# A minibinder against a rose ribonuclease H-like protein

The surface covered by this binder lies mostly near the target's C-terminus: a proline-rich loop, a short helix and an acidic loop, with a neighbouring patch from earlier in the chain. The target is a putative ribonuclease H-like domain-containing protein from Rosa chinensis, and the binder is a helical protein of 86 residues.

Target sequence: MNWIKLNVDGARNHAGMISAGGVVRDHSGSWLCGFFANSGCGTVLQAEFWGLLLGLKMSIDAHYQHVLVESDSEVLVKLMNDGVDALHPLKSVINSCQALQRQFQRCEIKHIYREVNKVADVLSKIGLDSEIGMHFMMQPPPQVITILLDDSCETPCFRSIPCI

Starting binder: MDELLRKYKKKILRAVDEAEKSGSDNANEFLNKILKILREFRKESGGDKKSYRKLAKMVLAVYKIYYKDGLSFREFLDLFKKYLNQ

This is the structural model for those sequences.
């Protein structure tokens, strides 16, 4: 059973513009596809959830069935796993992400440290300097190539053991 | 170290030849193969990474041209051959 890994991140600059970035890699760490998206003004948490929403949609469109989502936002992970109260200002996008999550055969969401989320971080920052809108990439932008090379022992996939 | 650089230039050129013969347009598959070759070079280089960094910079430069200028995959492969045979 081949899991793919979806890493997502959000960024905000000093002007209040937000952007999201995401990357899908296979179990060996190979780039499968990615995106960045300038979303206008907002909060970092909004950017994080837009990144999740777009990444889940991209993964559904690519027909992936077993997805491990990784985020360096503890708040995002908690809200997705524990649920959101009716008055939360991001309830709508969180509910949309949860609905998308249910479309997979298996989709788990876990927290990771920022130091191991570098590709998604770079992509989100590229988006801050892009035109507003989403940009899909079948090939990695040059800015992430050195990160994809950066580990002497290939970046390990967390889900190398098959489920059931 | 020049010997190791020549070895890994050859490996990349073989990957280019294989991609040309197969008629594949799968740039991701090719790039992932090139990255694997570079990771092997990095591991074999030990403490002196100078030749590895030289080849990695060349690969990145060729990839930047392909990516930024919207080259076809065939043009991308031709550019690799041009740079590696210098």
């Amino acid at each position: 059973m081949n899991w793919i890994k979806l890493n997502v991140d959000g960024a905000r600059n000093h002007a209040g513009m937000i952007s999201a970035g995401g990357v899908v890699r296979d179990h060996s760490g190979s780039w499968l596809c990615g995106f960045f998206a300038n979303s206008g003004c907002g909060t970092v948490l909004q950017a994080e959830f837009w990144g999740l929403l777009l990444g889940l949609k991209m993964s559904i469109d690519a027909h992936y069935q077993h997805v491990l989502v990784e985020s360096d936002s503890e708040v995002l992970v908690k809200l997705m796993n524990d649920g959101v109260d009716a008055l939360h200002p991001l309830k709508s996008v969180i509910n949309s992400c949860q609905a998308l999550q249910r479309q997979f055969q298996r989709c788990e969401i876990k927290h990771i440290y920022r130091e191991v989320n570098k590709v998604a971080d770079v992509l989100s920052k590229i988006g801050l300097d892009s035109e507003i809108g989403m940009h899909f990439m079948m090939q990695p932008p040059p800015q992430v190539i050195t990160i994809l090379l950066d580990d002497s022992c290939e970046t390990p996939c967390f889900r190398s053991i098959p489920c059931i | 170290m020049d010997e190791l650089l020549r070895k890994y230039k050859k490996k990349i050129l073989r990957a280019v030849d294989e991609a040309e013969k197969s008629g594949s347009d799968n740039a991701n598959e090719f790039l992932n193969k090139i990255l694997k070759i570079l990771r092997e070079f990095r591991k074999e280089s030990g403490g002196d990474k100078k030749s590895y960094r030289k080849l990695a910079k060349m690969v990145l430069a060729v990839y930047k041209i392909y990516y930024k200028d919207g080259l076809s995959f065939r043009e991308f492969l031709d550019l690799f051959k041009k740079y590696l045979n210098q």

All structures and outcomes here are computed predictions, untested by experiment. Each round mutates the running best, and only improvements are carried forward. Residues numbered above 86 belong to the target, and lower numbers belong to the binder unless marked otherwise.

## Round 1: p.Lys49Arg/p.Lys68Tyr

Neither lysine, both in helix 3, steadily touches the target. After these mutations, the binder is predicted to hold on more tightly than the starting design, and both are kept. Arg49 makes no steady contact, but Tyr68 rests on Pro142. Aromatic rings pair well with proline, which may explain the gain.

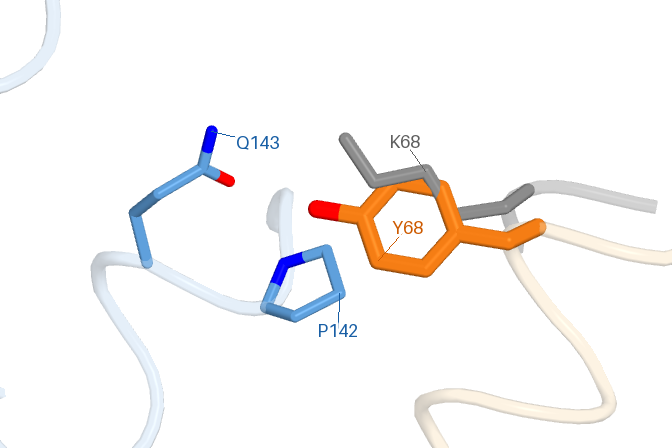
Here p.Lys68Tyr is shown by Pro142 and Gln143, with the old side chain gray, the new one orange and target residues blue. Here and below, any dashes link polar atoms that lie close in one sampled model; the text counts only contacts that most of the models share.

## Round 2: p.Ile34Val/p.Tyr67Trp

Ile34 in helix 2 has no steady partner, while Tyr67 in helix 3 lies against Pro141 and Pro142. With these mutations, the modelled complex seems more tightly bound, and both are kept. Val34 stays out of contact, whereas Trp67 covers Met137 and Gln139 through Pro142. Its broader ring probably outweighs the loss of Tyr66's hydrogen bond to Gln139.

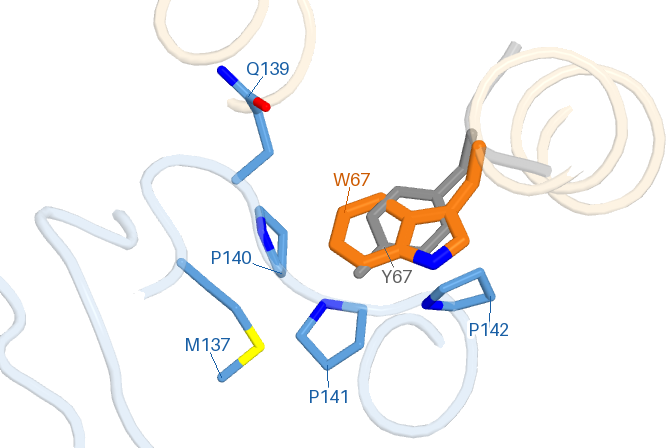
The view shows p.Tyr67Trp with Met137 and Gln139 through Pro142.

## Round 3: p.Arg39Asp/p.Arg42Lys/p.Ser45Arg

In helix 2, Arg39 hydrogen-bonds to the Leu148 backbone and touches Leu149, Arg42 bonds to the Leu149 backbone and pairs with Asp150, and Ser45 is free. The short version: likely no change in predicted binding. Asp39 loses contact, Lys42 bonds to the Leu148 and Asp150 backbones, and Arg45 forms salt bridges with Asp151 and Glu154. Gains and losses may cancel.

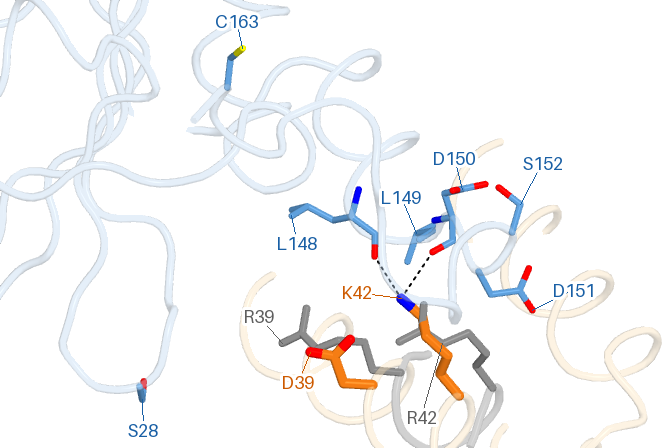
Mutations p.Arg42Lys and p.Arg39Asp appear with target Ser28 and Leu148 through Ser152.

## Round 4: p.Leu31Arg/p.Asn32Gln/p.Tyr63Arg

In helix 2, Leu31 meets Pro140, and Asn32 touches target Ser30 and bonds to the backbone of target Trp31. Tyr63 in helix 3 bonds to the Pro140 backbone and lies against Pro142 and Ile145. The predicted outcome for binding is a steep decline. The variant cannot be placed reliably on the target, perhaps because two charges now face a largely nonpolar patch.

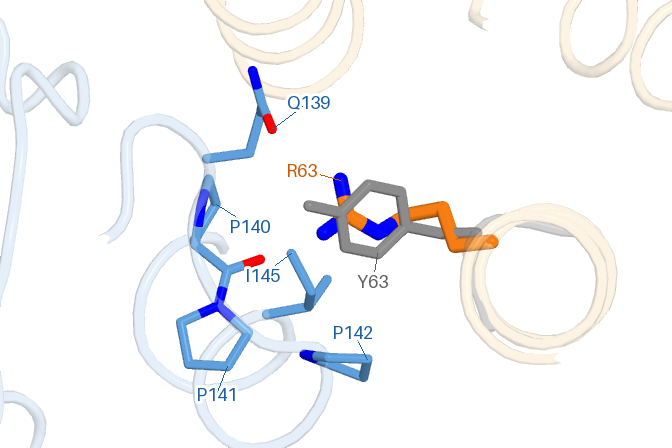
With the variant laid onto the earlier design's pose, p.Tyr63Arg appears by Gln139 through Pro142 and Ile145.

## Round 5: p.Leu31Ile/p.Leu38Met

These helix 2 leucines touch Pro140 and Leu149, respectively. After the mutations, the binder is expected to grip more tightly than the running best, and both are kept. Ile31 meets Gln139, Met38 stays on Leu149, and Asn28 gains a hydrogen bond to Gln139. The pair may subtly reseat the helix, though the contacts offer no clear explanation.

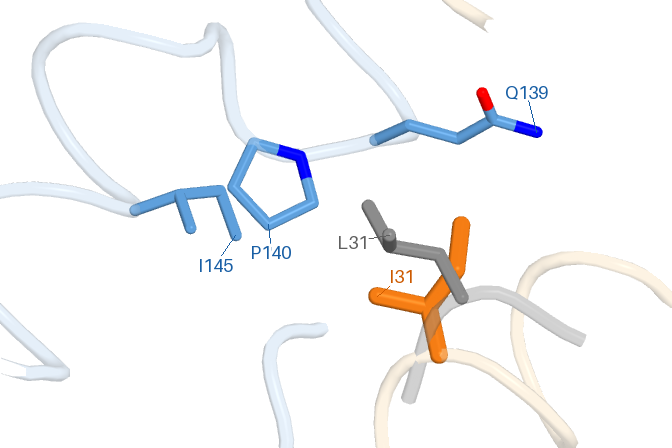
The view shows p.Leu31Ile with Gln139, Pro140 and Ile145.

## Round 6: p.Ile31Tyr/p.Ala56Lys/p.Tyr66Trp

Ile31 touches Gln139. In helix 3, Ala56 sits against Leu149 and Tyr66 again hydrogen-bonds to Gln139. With these mutations, the modelled complex seems far more loosely bound. Tyr31 meets Pro140, Lys56 remains against Leu149, and Trp66 touches Gln139 without the hydrogen bond. All three side chains grow, so crowding is plausible.

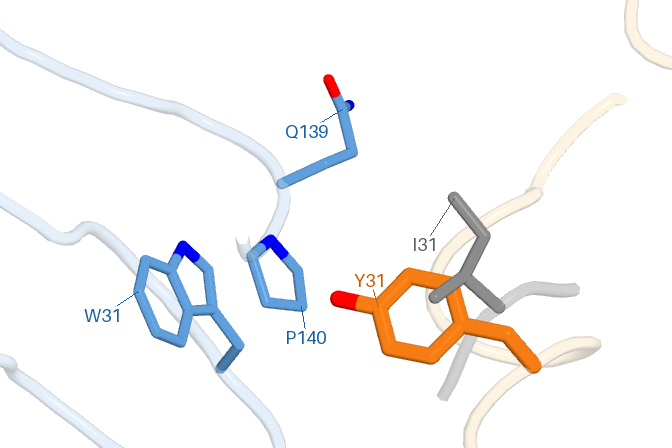
Mutation p.Ile31Tyr appears with target Trp31, Gln139 and Pro140.

## Round 7: p.Lys10Arg/p.Arg42Lys

Lys10 in helix 1 has no steady partner. Arg42 now bonds to the Leu148 and Asp150 backbones and touches Asp151 and Cys153. In short, predicted binding is likely unchanged. Arg10 makes no contact, while Lys42 retains the Asp150 bond and Asp151 contact. Either positive side chain seems to suit this acidic loop.

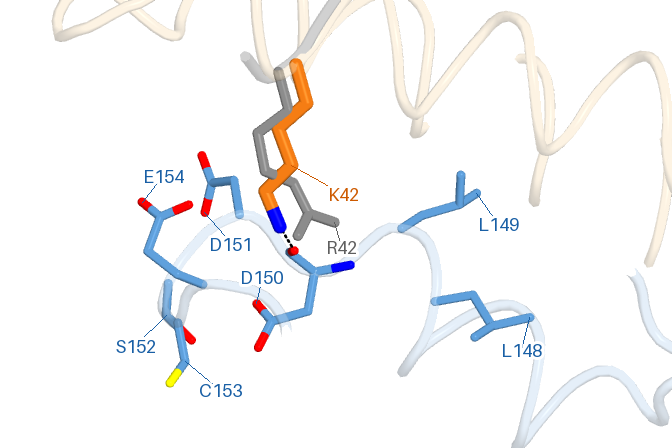
The view shows p.Arg42Lys with Leu148 through Glu154.

## Round 8: p.Val59Ala/p.Tyr63Leu

Val59 in helix 3 touches Leu149, and Tyr63 spans the Pro140 backbone, Pro142 and Ile145. The computed outcome for binding is a large decline. Ala59 falls out of contact, and Leu63 keeps the nonpolar contacts but has no hydroxyl to bond to Pro140. Either loss could be responsible.

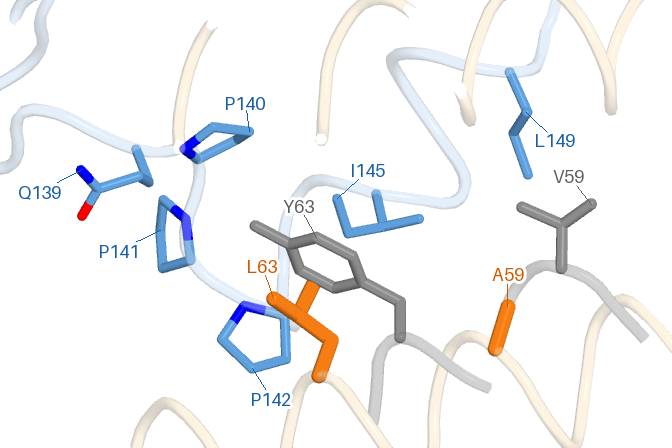
Mutations p.Tyr63Leu and p.Val59Ala appear with Gln139 through Pro142, Ile145 and Leu149.

## Round 9: p.Met38Glu/p.Arg39Asn

Met38 lies against Leu149, and Arg39 now bonds to the backbone of target Ser28. After these mutations, the binder is predicted to hold on about as tightly as the running best. Glu38 still touches Leu149 and Asn39 loses contact, while Lys36 gains hydrogen bonds to target Ser28 and Ser30, possibly compensating.

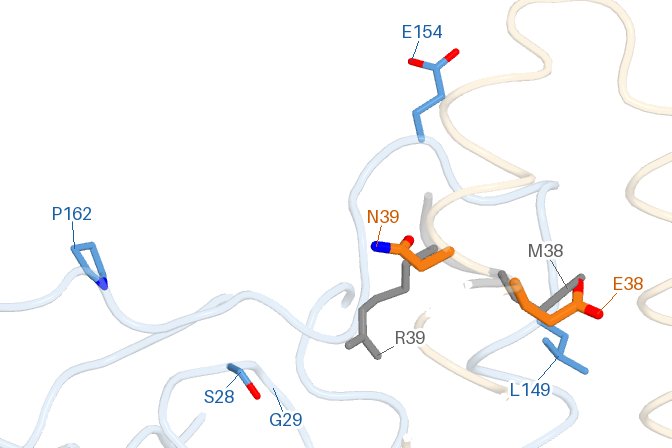
The view shows p.Arg39Asn and p.Met38Glu with target Ser28, Gly29, Leu149 and Glu154.

## Round 10: p.Arg42Gln/p.Ala56Asp

Arg42 bonds to the Leu148 and Asp150 backbones, and Ala56 touches Leu149. With these mutations, the predicted complex seems much more loosely bound. Gln42 only grazes Asp150 and Asp151, while Asp56 sits against Leu149, close to the like charge of Asp150. Removing a positive charge and adding a negative one probably both disfavor the acidic loop.

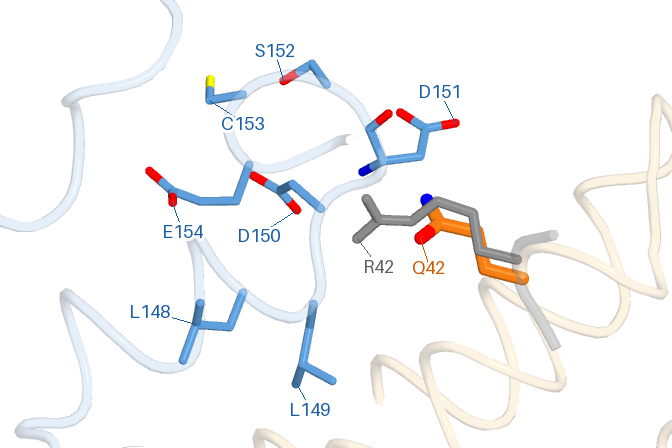
Mutation p.Arg42Gln appears with Leu148 through Glu154.

## Round 11: p.Ile31Tyr/p.Arg53Glu

Ile31 touches Gln139, and Arg53 in helix 3 forms a salt bridge with Asp151. The short version: predicted binding is likely much worse. Tyr31 hardly reaches Ile145, and Glu53 has no steady partner. Charge reversal is a plausible cause, although Tyr31 also features in the decline of round 6.

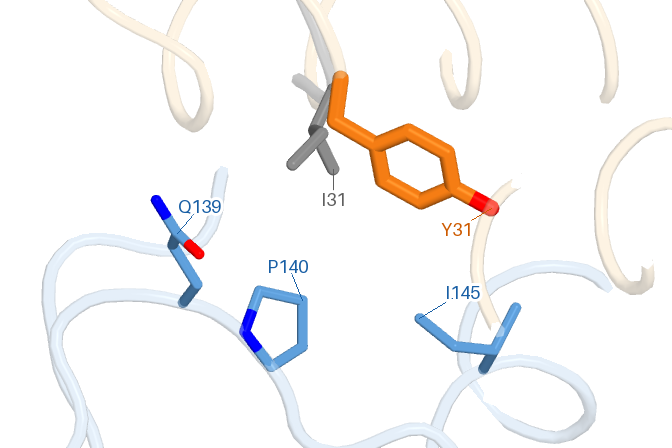
The view shows p.Ile31Tyr with Gln139, Pro140 and Ile145.

## Round 12: p.Asn32Ser/p.Leu60Glu

Asn32 touches target Ser30 and Trp31, bonding to the latter's backbone, while Leu60 in helix 3 meets Ile145. The predicted outcome for binding is a decline. The shorter Ser32 only brushes those partners, and Glu60 exchanges Ile145 for a hydrogen bond to Thr146. That bond apparently cannot repay the lost contacts.

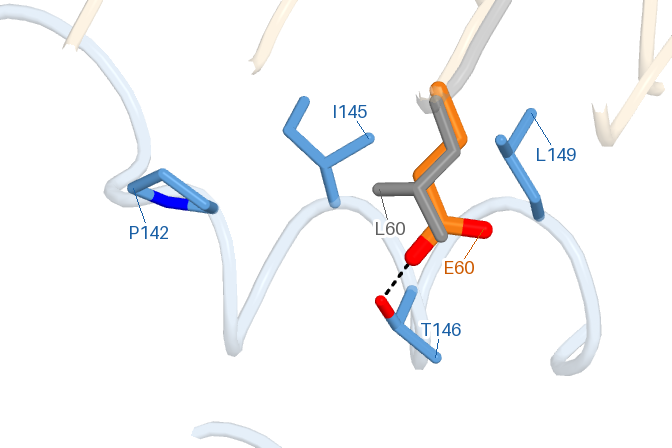
Mutation p.Leu60Glu appears with Pro142, Ile145, Thr146 and Leu149.

## Round 13: p.Ser45Arg/p.Asp69Gly/p.Phe76Glu

Ser45 in helix 2, Asp69 in helix 3 and Phe76 in helix 4 all lack steady target contacts. After these mutations, the binder is expected to hold on more tightly than the running best, and all three are kept. Only Arg45 reaches the target, forming a salt bridge with Asp151. That pairing may help, but it brings no net gain in round 3, and the other two mutations could act indirectly.

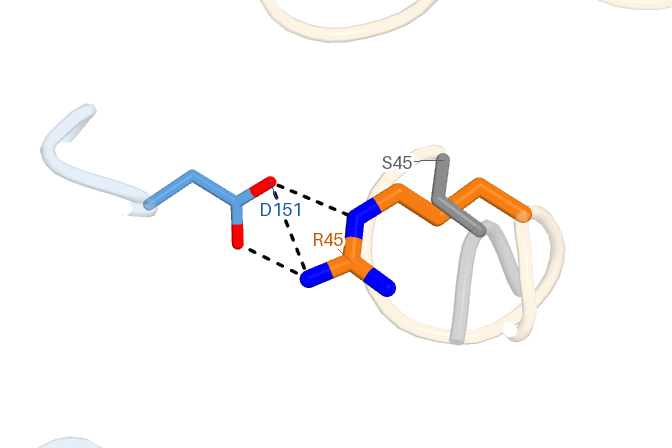
The view shows p.Ser45Arg with Asp151.

## Round 14: p.Asn32His/p.Leu60Ala

Asn32 engages target Ser30 and Trp31, and Leu60 rests on Ile145. With these mutations, the modelled complex seems more loosely bound. His32 still touches target Trp31 but moves its hydrogen bond to the Met138 backbone, while Ala60 scarcely reaches Ile145 and Leu149. The displaced bond or the thinner packing could account for this.

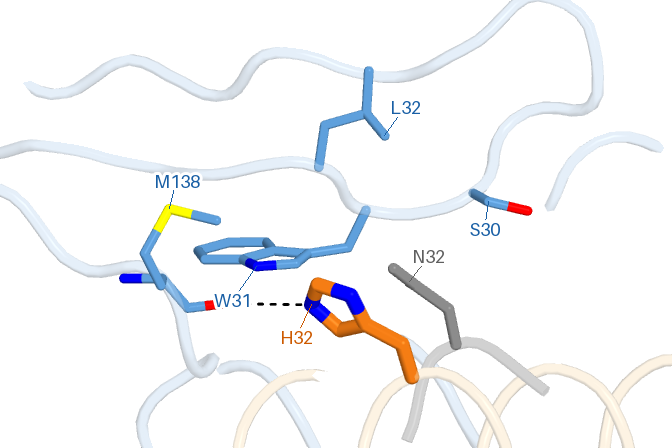
Mutation p.Asn32His appears with target Ser30, Trp31, Leu32 and Met138.

## Round 15: p.Ala56Tyr/p.Trp67Ile

Ala56 touches Leu149, and Trp67 covers Gln139 through Pro142. In brief, much weaker binding is predicted. Tyr56 stays on Leu149 and bonds to Thr146, but Ile67 retains only Pro142. Uncovering the prolines is probably costly, and the bulk of Tyr56 may disturb Tyr52, which loses its bond to the Leu149 backbone.

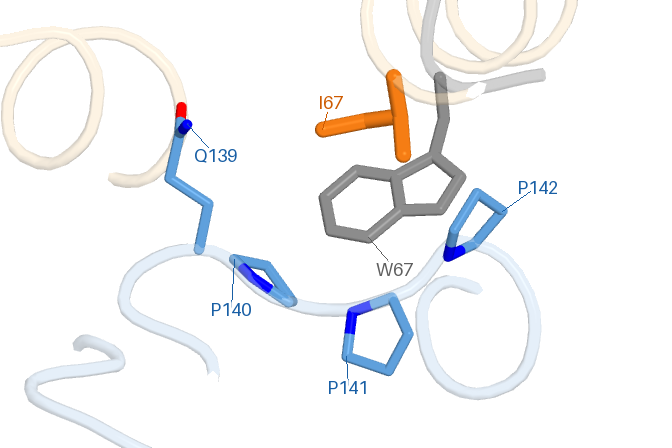
The view shows p.Trp67Ile with Gln139 through Pro142.

## Round 16: p.Ala27Glu/p.Tyr52Leu

Ala27 in helix 2 just brushes Gln139. Tyr52 in helix 3 touches Leu149 and Asp151 and bonds to the Leu149 backbone. The computed outcome for binding is a sharp decline. Glu27 reaches Gln139, but Leu52 loses contact and the Arg45 salt bridge disappears. Tyrosine's reach and hydroxyl may anchor this end of the interface.

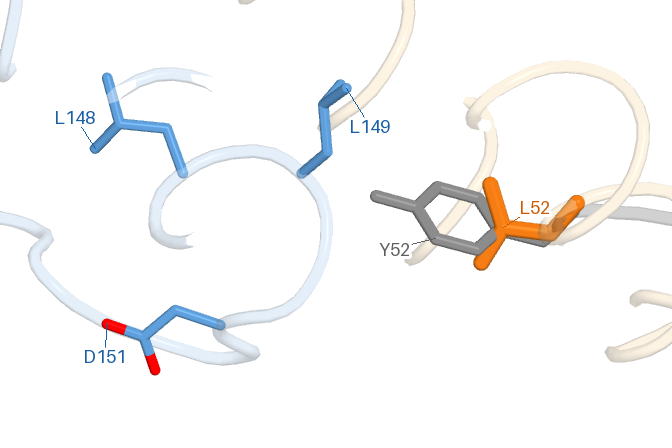
Mutation p.Tyr52Leu appears with Leu148, Leu149 and Asp151.

## Round 17: p.Arg39Lys/p.Leu60Met

Arg39 bonds to the backbone of target Ser28, and Leu60 meets Ile145. After these mutations, the predicted grip is about as tight as that of the running best. Lys39 has no steady partner, while Met60 touches Ile145, Thr146 and Leu149. Methionine seems to preserve the nonpolar packing that leucine supplies.

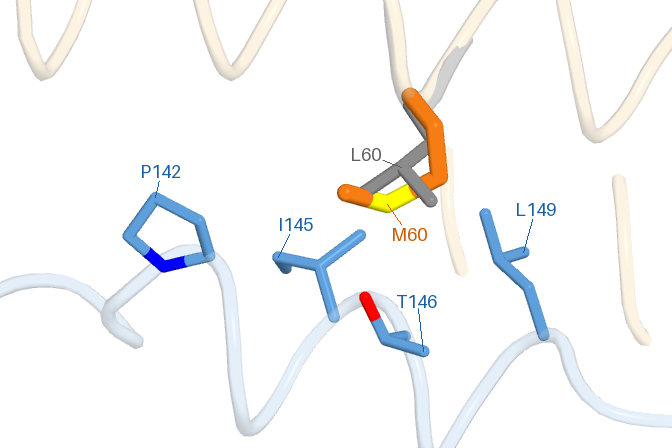
The view shows p.Leu60Met with Pro142, Ile145, Thr146 and Leu149.

## Round 18: p.Ala27Arg/p.Asn32Glu

Ala27 grazes Gln139, and Asn32 engages target Ser30 and Trp31. With these mutations, the modelled complex seems more loosely bound. Arg27 meets Gln139, and Glu32 bonds to target Ser30 and the backbone of target Trp31. However, Asn28 loses its contacts with target Trp31 and Gln139, and Ile31 leaves Pro140, suggesting that the longer side chains displace their neighbours.

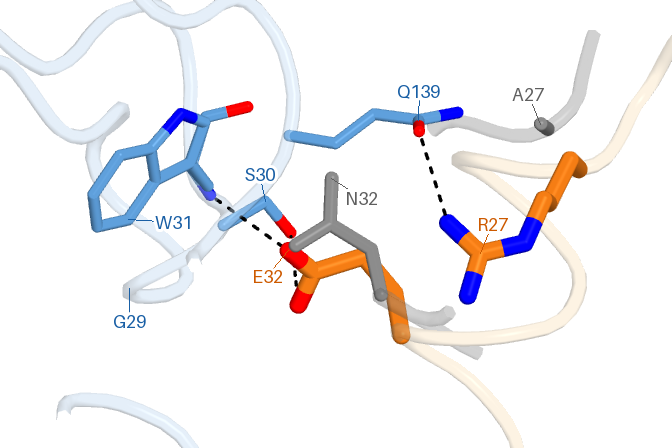
Mutations p.Asn32Glu and p.Ala27Arg appear with target Gly29, Ser30, Trp31 and Gln139.

## What the target wants from a binder

The best design comes from round 13 and carries the mutations of rounds 1, 2, 5 and 13. It is predicted to bind far better than the start, with a confidently modelled interface.

Final binder: MDELLRKYKKKILRAVDEAEKSGSDNANEFINKVLKIMREFRKERGGDRKSYRKLAKMVLAVYKIYWYGGLSFREELDLFKKYLNQ

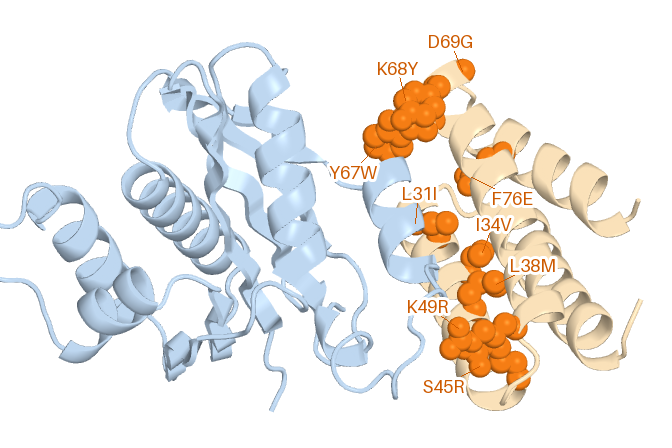
The final complex shows the target in pale blue, the binder in pale orange and the side chains that differ from the start as orange spheres.

Because every round combines mutations, individual preferences remain inferences. Over the proline-rich loop, the predictions favor aromatic rings: Trp67, Tyr68 and Tyr63, which also bonds to the backbone. Against Ile145 and Leu149, they favor moderate nonpolar side chains at 31, 59 and 60, a small Ala56, and Tyr52 with its own backbone bond. At the acidic loop, they favor arginine or lysine at 42 and arginines at 45, 49 and 53. Asn32 appears best suited to target Ser30 and Trp31, while positions 38 and 39 seem tolerant.

The predictions argue against acidic residues at 53 or 56, bulky replacements at 31 or 56, shrinking or charging Leu60, and giving up the rings at 52, 63 or 67.